Biochemist: The target is a BIG2 domain-containing protein from Streptomyces, possibly just one domain of it, and the binder is a nanobody.

Target sequence: MHDLCVRSGTTVNVVLEPRVKSPWPQPRSSNPMLALVTSSATDSRGVTRVTVRAARTGTVTVTWGSQSAPLFTLRLSVAAYPVQ

Starting nanobody: EVQLVESGGGLVKPGGSLRLSCAASGRTLSTYNMAWFRQAPGKEREFVSAIFSSGGTYYADSVKGRFTISRDNAKNSLYLQMNSLRAEDTAVYYCAAHRSPVVVSLSGFYDYWGQGTLVTVSS

In silico complex, binder last:
Amino acid sequence: MHDLCVRSGTTVNVVLEPRVKSPWPQPRSSNPMLALVTSSATDSRGVTRVTVRAARTGTVTVTWGSQSAPLFTLRLSVAAYPVQ
Amino acid sequence: EVQLVESGGGLVKPGGSLRLSCAASGRTLSTYNMAWFRQAPGKEREFVSAIFSSGGTYYADSVKGRFTISRDNAKNSLYLQMNSLRAEDTAVYYCAAHRSPVVVSLSGFYDYWGQGTLVTVSS
């Protein structure tokens, strides 16, 4: 599991290198109200680009694969930064 | 331990070209994902381009068609050929390397970083 801190109101571009045997499955957000997967597309080379809209503060995971045997999990800590 | 050293930055006019180099030492990087990031004054560090350990490449939309990433495993080096340079390309350019092959576009996934080389695109 990998952790990232992101600012609310931003879009995160997650680019995944091709998998050897099969394409990346559709990712799933643990809480789409906090962070929504807005697109997932794989090109002819197998490179997968996923966009995630970080809408509200909180902690959320984005998971590729099944809940019981995930292929990859990204943990997002969505935060609002103070305006100066 | 891995050490990365960038070179090739400088002052260039719009429309010009530069070739950046990143020399790696400490370990052979043939199995690493490597990338270029850049940071303009007052802005967050942004992804420019990556080359996968498998040899594939990926480019940010803003540089696609103008920049070419390449790697020479025999020299343990990474390159960025930058053509058709624009004022908005002005930044400190950083070389980065990471053994986890999954995510290539996010700076938080890279373990090793160079000190940076300044590219200034100005009339």

Where do they meet, numbering each chain sequentially rather than by an antibody scheme?

Structural biologist: The site consists mostly of strands. The nanobody's CDR3 runs alongside target residues N13 to E17 and reaches a hydrophobic surface including L4, V12, V14, F72 and L74. CDR2 sits near target V15, E17 and V47, while framework residues form salt bridges with target R7 and R49. All the structures and binding changes here are computational predictions, not measurements.

Biochemist: Call the best design so far the template. How does V102A+V103L, in CDR3, compare with the start?

Structural biologist: Predicted binding is weaker. Binder V102 touches target L16, W24 and F72 and makes a backbone hydrogen bond with E17; alanine keeps only F72. Binder L103 trades contact with target V14 and F72 for a backbone bond to V15, and the pose shifts. Lost bulk at 102 may contribute.

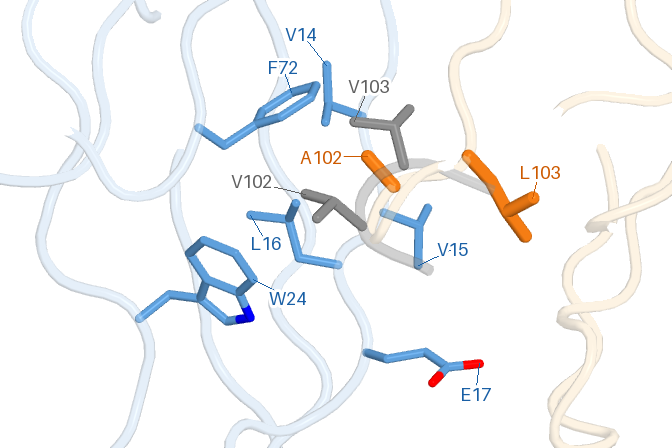
V102A+V103L near target V14, L16, W24 and F72, with old side chains gray, new ones orange and target residues blue. Throughout, dashed lines are the polar contacts of just the one model drawn; the text goes by what most predictions agree on, which may be fewer bonds.

Biochemist: And P101K+V103I?

Structural biologist: Computed binding goes up, making this the template. Binder P101 only grazes target E17, whereas K101 bonds to it backbone to backbone. Binder I103 leaves target V14 and F72 for a backbone bond with V15. The pose shifts, and binder S54 and Y58 gain hydrogen bonds to target E17 and N13, respectively. Better strand-like pairing is a plausible reason.

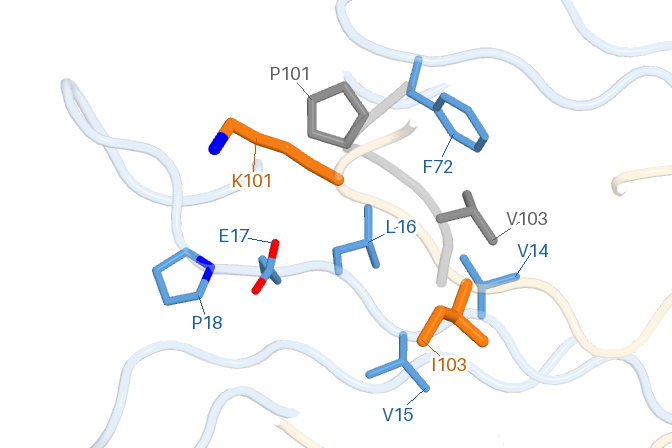
P101K+V103I beside target V14, V15, E17 and F72.

Biochemist: What about T57I+S105I, in CDR2 and CDR3?

Structural biologist: It scores far below the template. Binder I57 gains a backbone hydrogen bond to target R45. Binder I105 keeps its backbone pairing with target N13 and touches V15, but loses serine's additional bond to the N13 backbone. Binder Y58 also lets go of N13, so disrupted polar contacts may explain the drop.

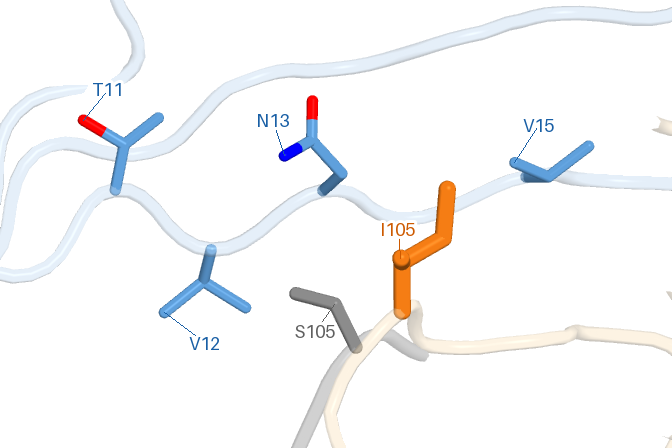
S105I near target V12, N13 and V15.

Biochemist: How does K101L+F109Q fare in CDR3?

Structural biologist: Predicted binding is greatly reduced, and no reliable pose emerges. In the template, binder K101 pairs with target E17, and binder F109 rests against target H2, L4 and F72. Polar glutamine probably suits that largely hydrophobic patch poorly, though either mutation could be responsible.

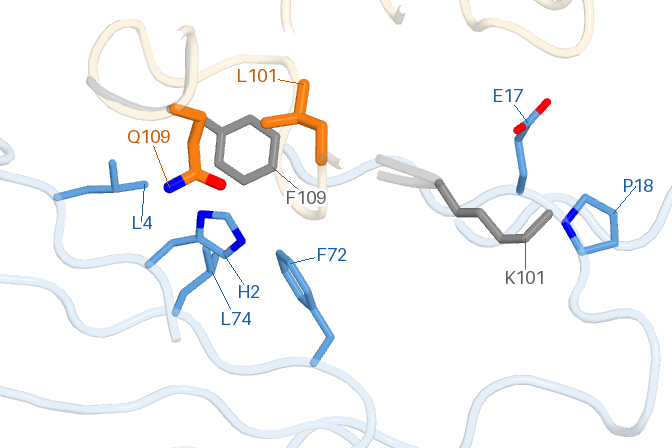
K101L+F109Q laid onto the earlier pose, near target H2, L4, E17 and F72.

Biochemist: What happens with F52H+L106R?

Structural biologist: Computed binding goes down. In CDR2, histidine keeps F52's contact with target E17 but loses V15. In CDR3, arginine retains target L4 and V12 and swaps V6 for T10. Binder Y58 changes partners, and K101 loses its backbone bond. Placing a charge among aliphatic side chains may be costly.

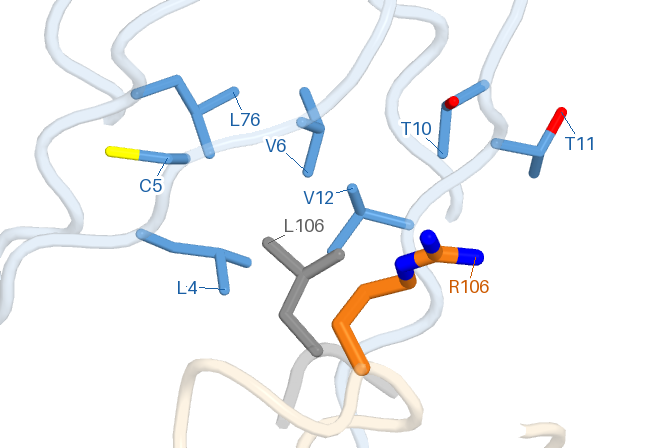
L106R among target L4, V6, T10 and V12.

Biochemist: And F52V+F109I?

Structural biologist: The calculation strongly disfavors it. Smaller, branched side chains replace the rings that meet target V15 and E17 in one place and H2, L4 and F72 in another. They may not reach as well, but the pose is too uncertain to show new contacts.

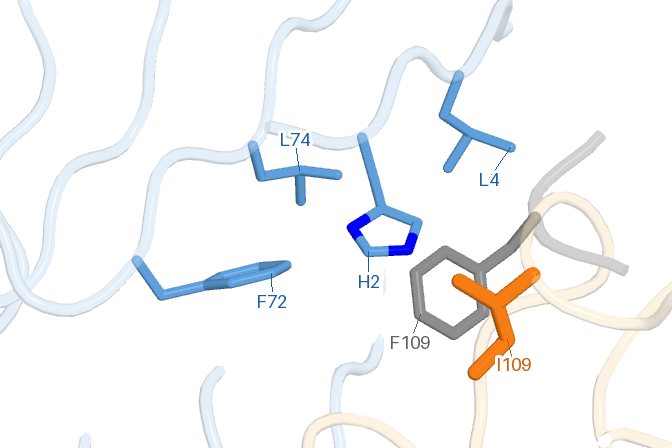
F109I with target H2, L4, F72 and L74.

Biochemist: What does F52N do alone?

Structural biologist: Predicted binding is essentially unchanged, so the template stays. Asparagine loses target V15 but still touches E17 and adds a hydrogen bond to it, while binder S54 and Y58 lose theirs. The ring at 52 appears dispensable.

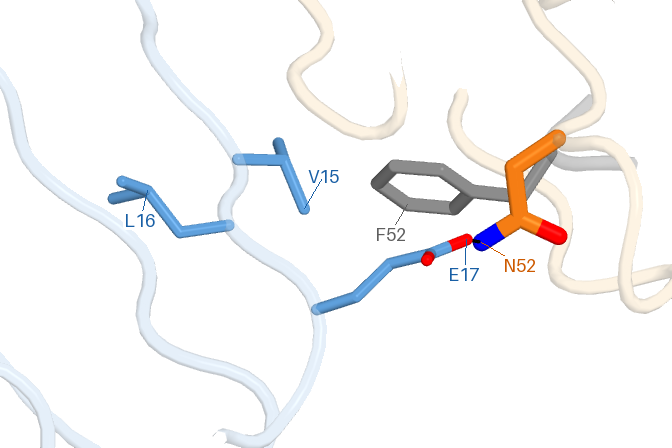
F52N beside target V15, L16 and E17.

Biochemist: How about I103M+L106M?

Structural biologist: Predicted binding is much weaker. Both methionines keep the earlier contacts, with 103 adding packing against target V15 and 106 reaching T10. However, binder V104 loses target L74, and binder F109 loses target L4. The longer chains may unsettle their neighbors, though the contacts hardly explain so large a drop.

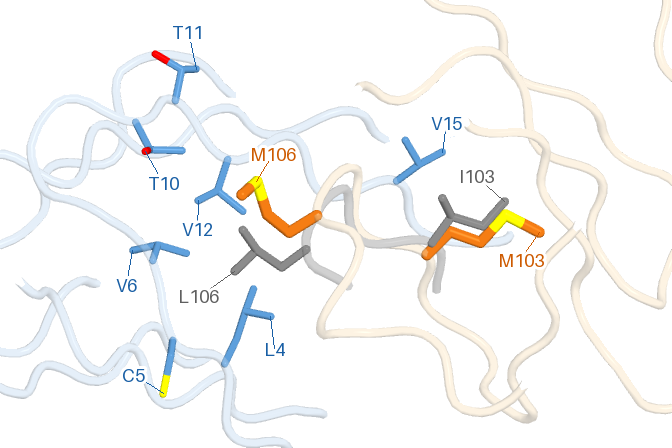
I103M+L106M near target L4, V6, T10, V12 and V15.

Biochemist: And F52E+L106Q?

Structural biologist: This candidate scores far below the template. Binder E52 loses target V15 and brings a negative charge close to E17, while binder S54 and Y58 lose hydrogen bonds. Glutamine keeps leucine's partners, target L4, V6 and V12, but offers them a polar amide. Both charge repulsion and mismatched polarity could contribute.

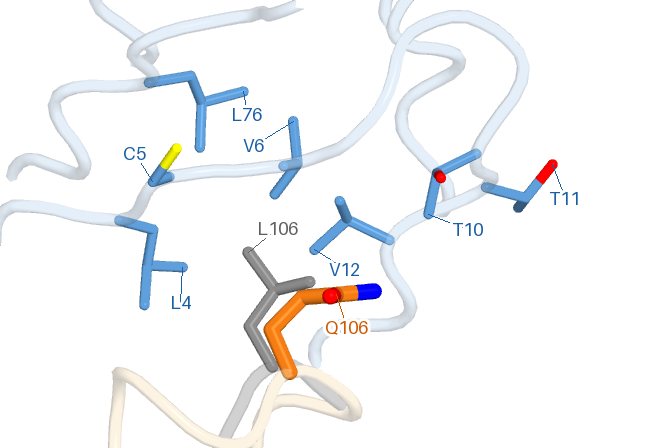
L106Q against target L4, V6 and V12.

Biochemist: What comes of S100G, in CDR3?

Structural biologist: Predicted binding is improved, and the template now includes G100. Neither serine nor glycine has a persistent target contact, so contacts don't explain it. Glycine may let the loop bend more comfortably.

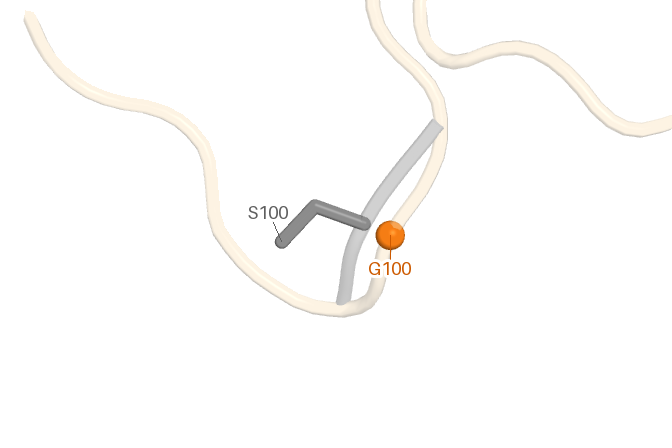
S100G, with no target residue close enough to draw.

Biochemist: What about F109S?

Structural biologist: Computed binding goes down. Serine hydrogen-bonds to target H2 but gives up the ring's packing against H2, L4 and F72. The pose shifts, rearranging CDR2 contacts. The new bond apparently cannot replace that hydrophobic coverage.

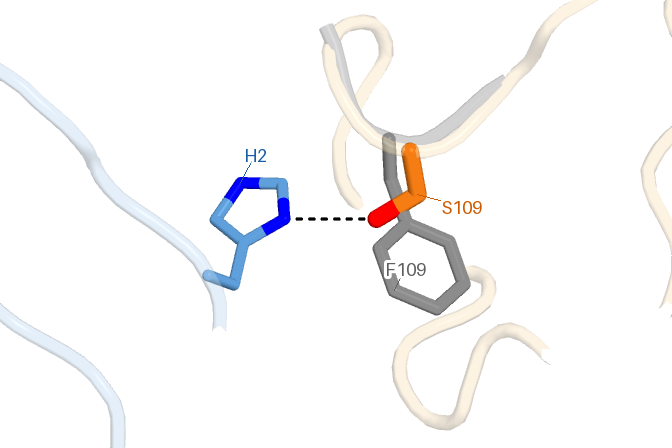
F109S near target H2, with the old binder laid onto the new pose.

Biochemist: How does Y58G+V102L do?

Structural biologist: Predicted binding is sharply reduced. Glycine removes binder Y58's hydrogen bond to target N13 and its packing against N13, V15 and R49. Binder L102 adds target V14 to L16 and F72, while binder F109 loses F72. I suspect the missing tyrosine, but this pair cannot establish that.

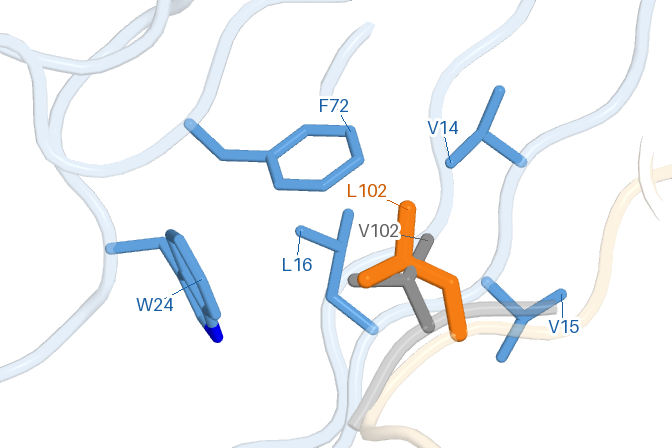
V102L near target V14, L16 and F72.

Biochemist: And V102Y+F109M?

Structural biologist: It scores about level with the template and isn't kept. Binder Y102 loses target L16, keeps F72, and gains W24 and E17, including a backbone bond to the latter. Of phenylalanine's partners, M109 retains only target H2. Gains may offset losses in this shifted pose.

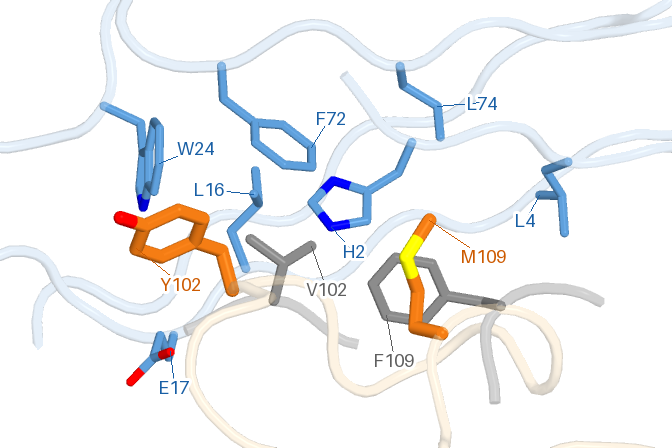
V102Y+F109M with target H2, E17, W24 and F72.

Biochemist: What does the reversion K101P do?

Structural biologist: Predicted binding is about unchanged, and K101 stays. Proline keeps the backbone bond to target E17 and also touches W24. Lysine's charge therefore seems unnecessary, hinting that V103I mattered in the earlier pair, although G100 now changes the context.

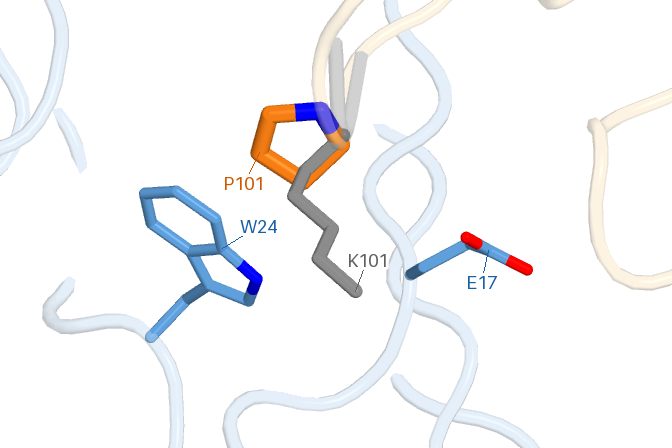
K101P beside target E17 and W24.

Biochemist: How about N33T+L106I?

Structural biologist: The calculation favors it, and it becomes the template. Position 33, in CDR1, has no stable target contact before or after. Binder I106 keeps target V6 and V12 but leaves L4. Binder K101, I103 and F109 gain packing against target E17, V15 and L74, respectively, while binder E44 loses packing against target R7. CDR3 may sit more snugly, through either mutation.

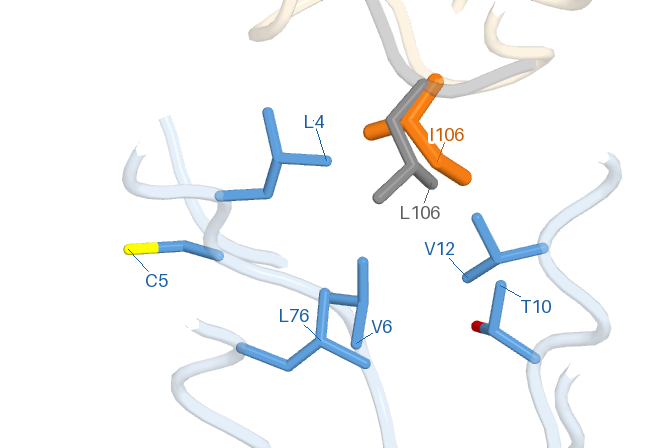
L106I near target L4, V6 and V12.

Biochemist: What happens with F52M+V104W?

Structural biologist: Computed binding goes down steeply, so the template stays. There, binder F52 in CDR2 lies against target V15, L16 and E17, and binder V104 in CDR3 touches target V14. Tryptophan may be too bulky for valine's place beside the target strand, but this candidate has no dependable pose, and either mutation could be responsible.

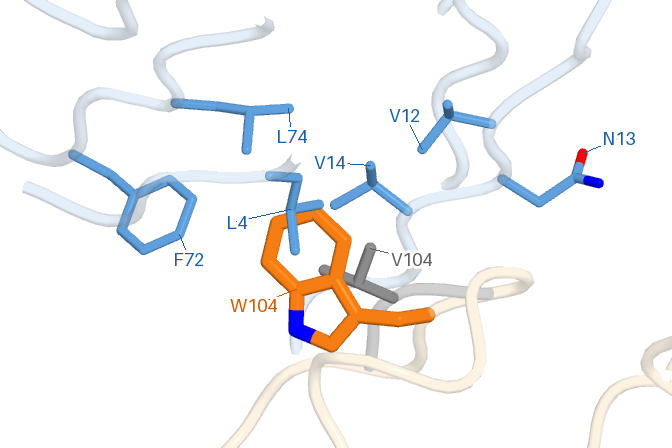
V104W near target L4, V12, V14, F72 and L74.

Biochemist: Which design is best overall?

Structural biologist: The one carrying N33T+S100G+P101K+V103I+L106I, whose predicted binding is far stronger than the start's, with a confidently modelled interface.

Final sequence: EVQLVESGGGLVKPGGSLRLSCAASGRTLSTYTMAWFRQAPGKEREFVSAIFSSGGTYYADSVKGRFTISRDNAKNSLYLQMNSLRAEDTAVYYCAAHRGKVIVSISGFYDYWGQGTLVTVSS

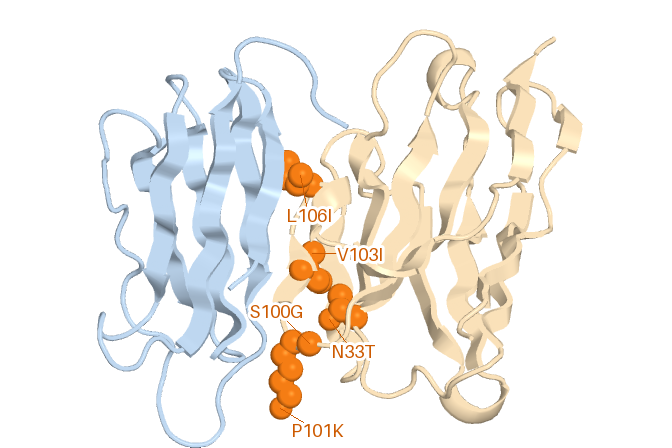
The final complex, with the target pale blue, the binder pale orange and side chains that differ from the start as orange spheres.

Biochemist: So what does this target want from a binder?

Structural biologist: The predictions favor a CDR3 that pairs like a strand, with binder 101, 103 and 105 bonding to the backbone of target E17, V15 and N13. The favored loop has glycine at 100, lysine or proline at 101, isoleucine at 103 and serine at 105.

Hydrophobic side chains flank that pairing: binder V102 against target L16 and F72, binder V104 against target V14, binder I106 against target V6 and V12, and binder F109 across target H2, L4, F72 and L74. Outside CDR3, binder Y58 covers target N13, V15 and R49, binder S54 bonds to target E17, and binder E44 forms a salt bridge with target R7. Binder 52 accepts phenylalanine or asparagine.

The calculation argues against serine at binder 109. Less certainly, since these mutations come in pairs, it disfavors negative charge at 52, glycine at 58, great bulk at 104, isoleucine at 105, and polar, charged or long flexible side chains at 106.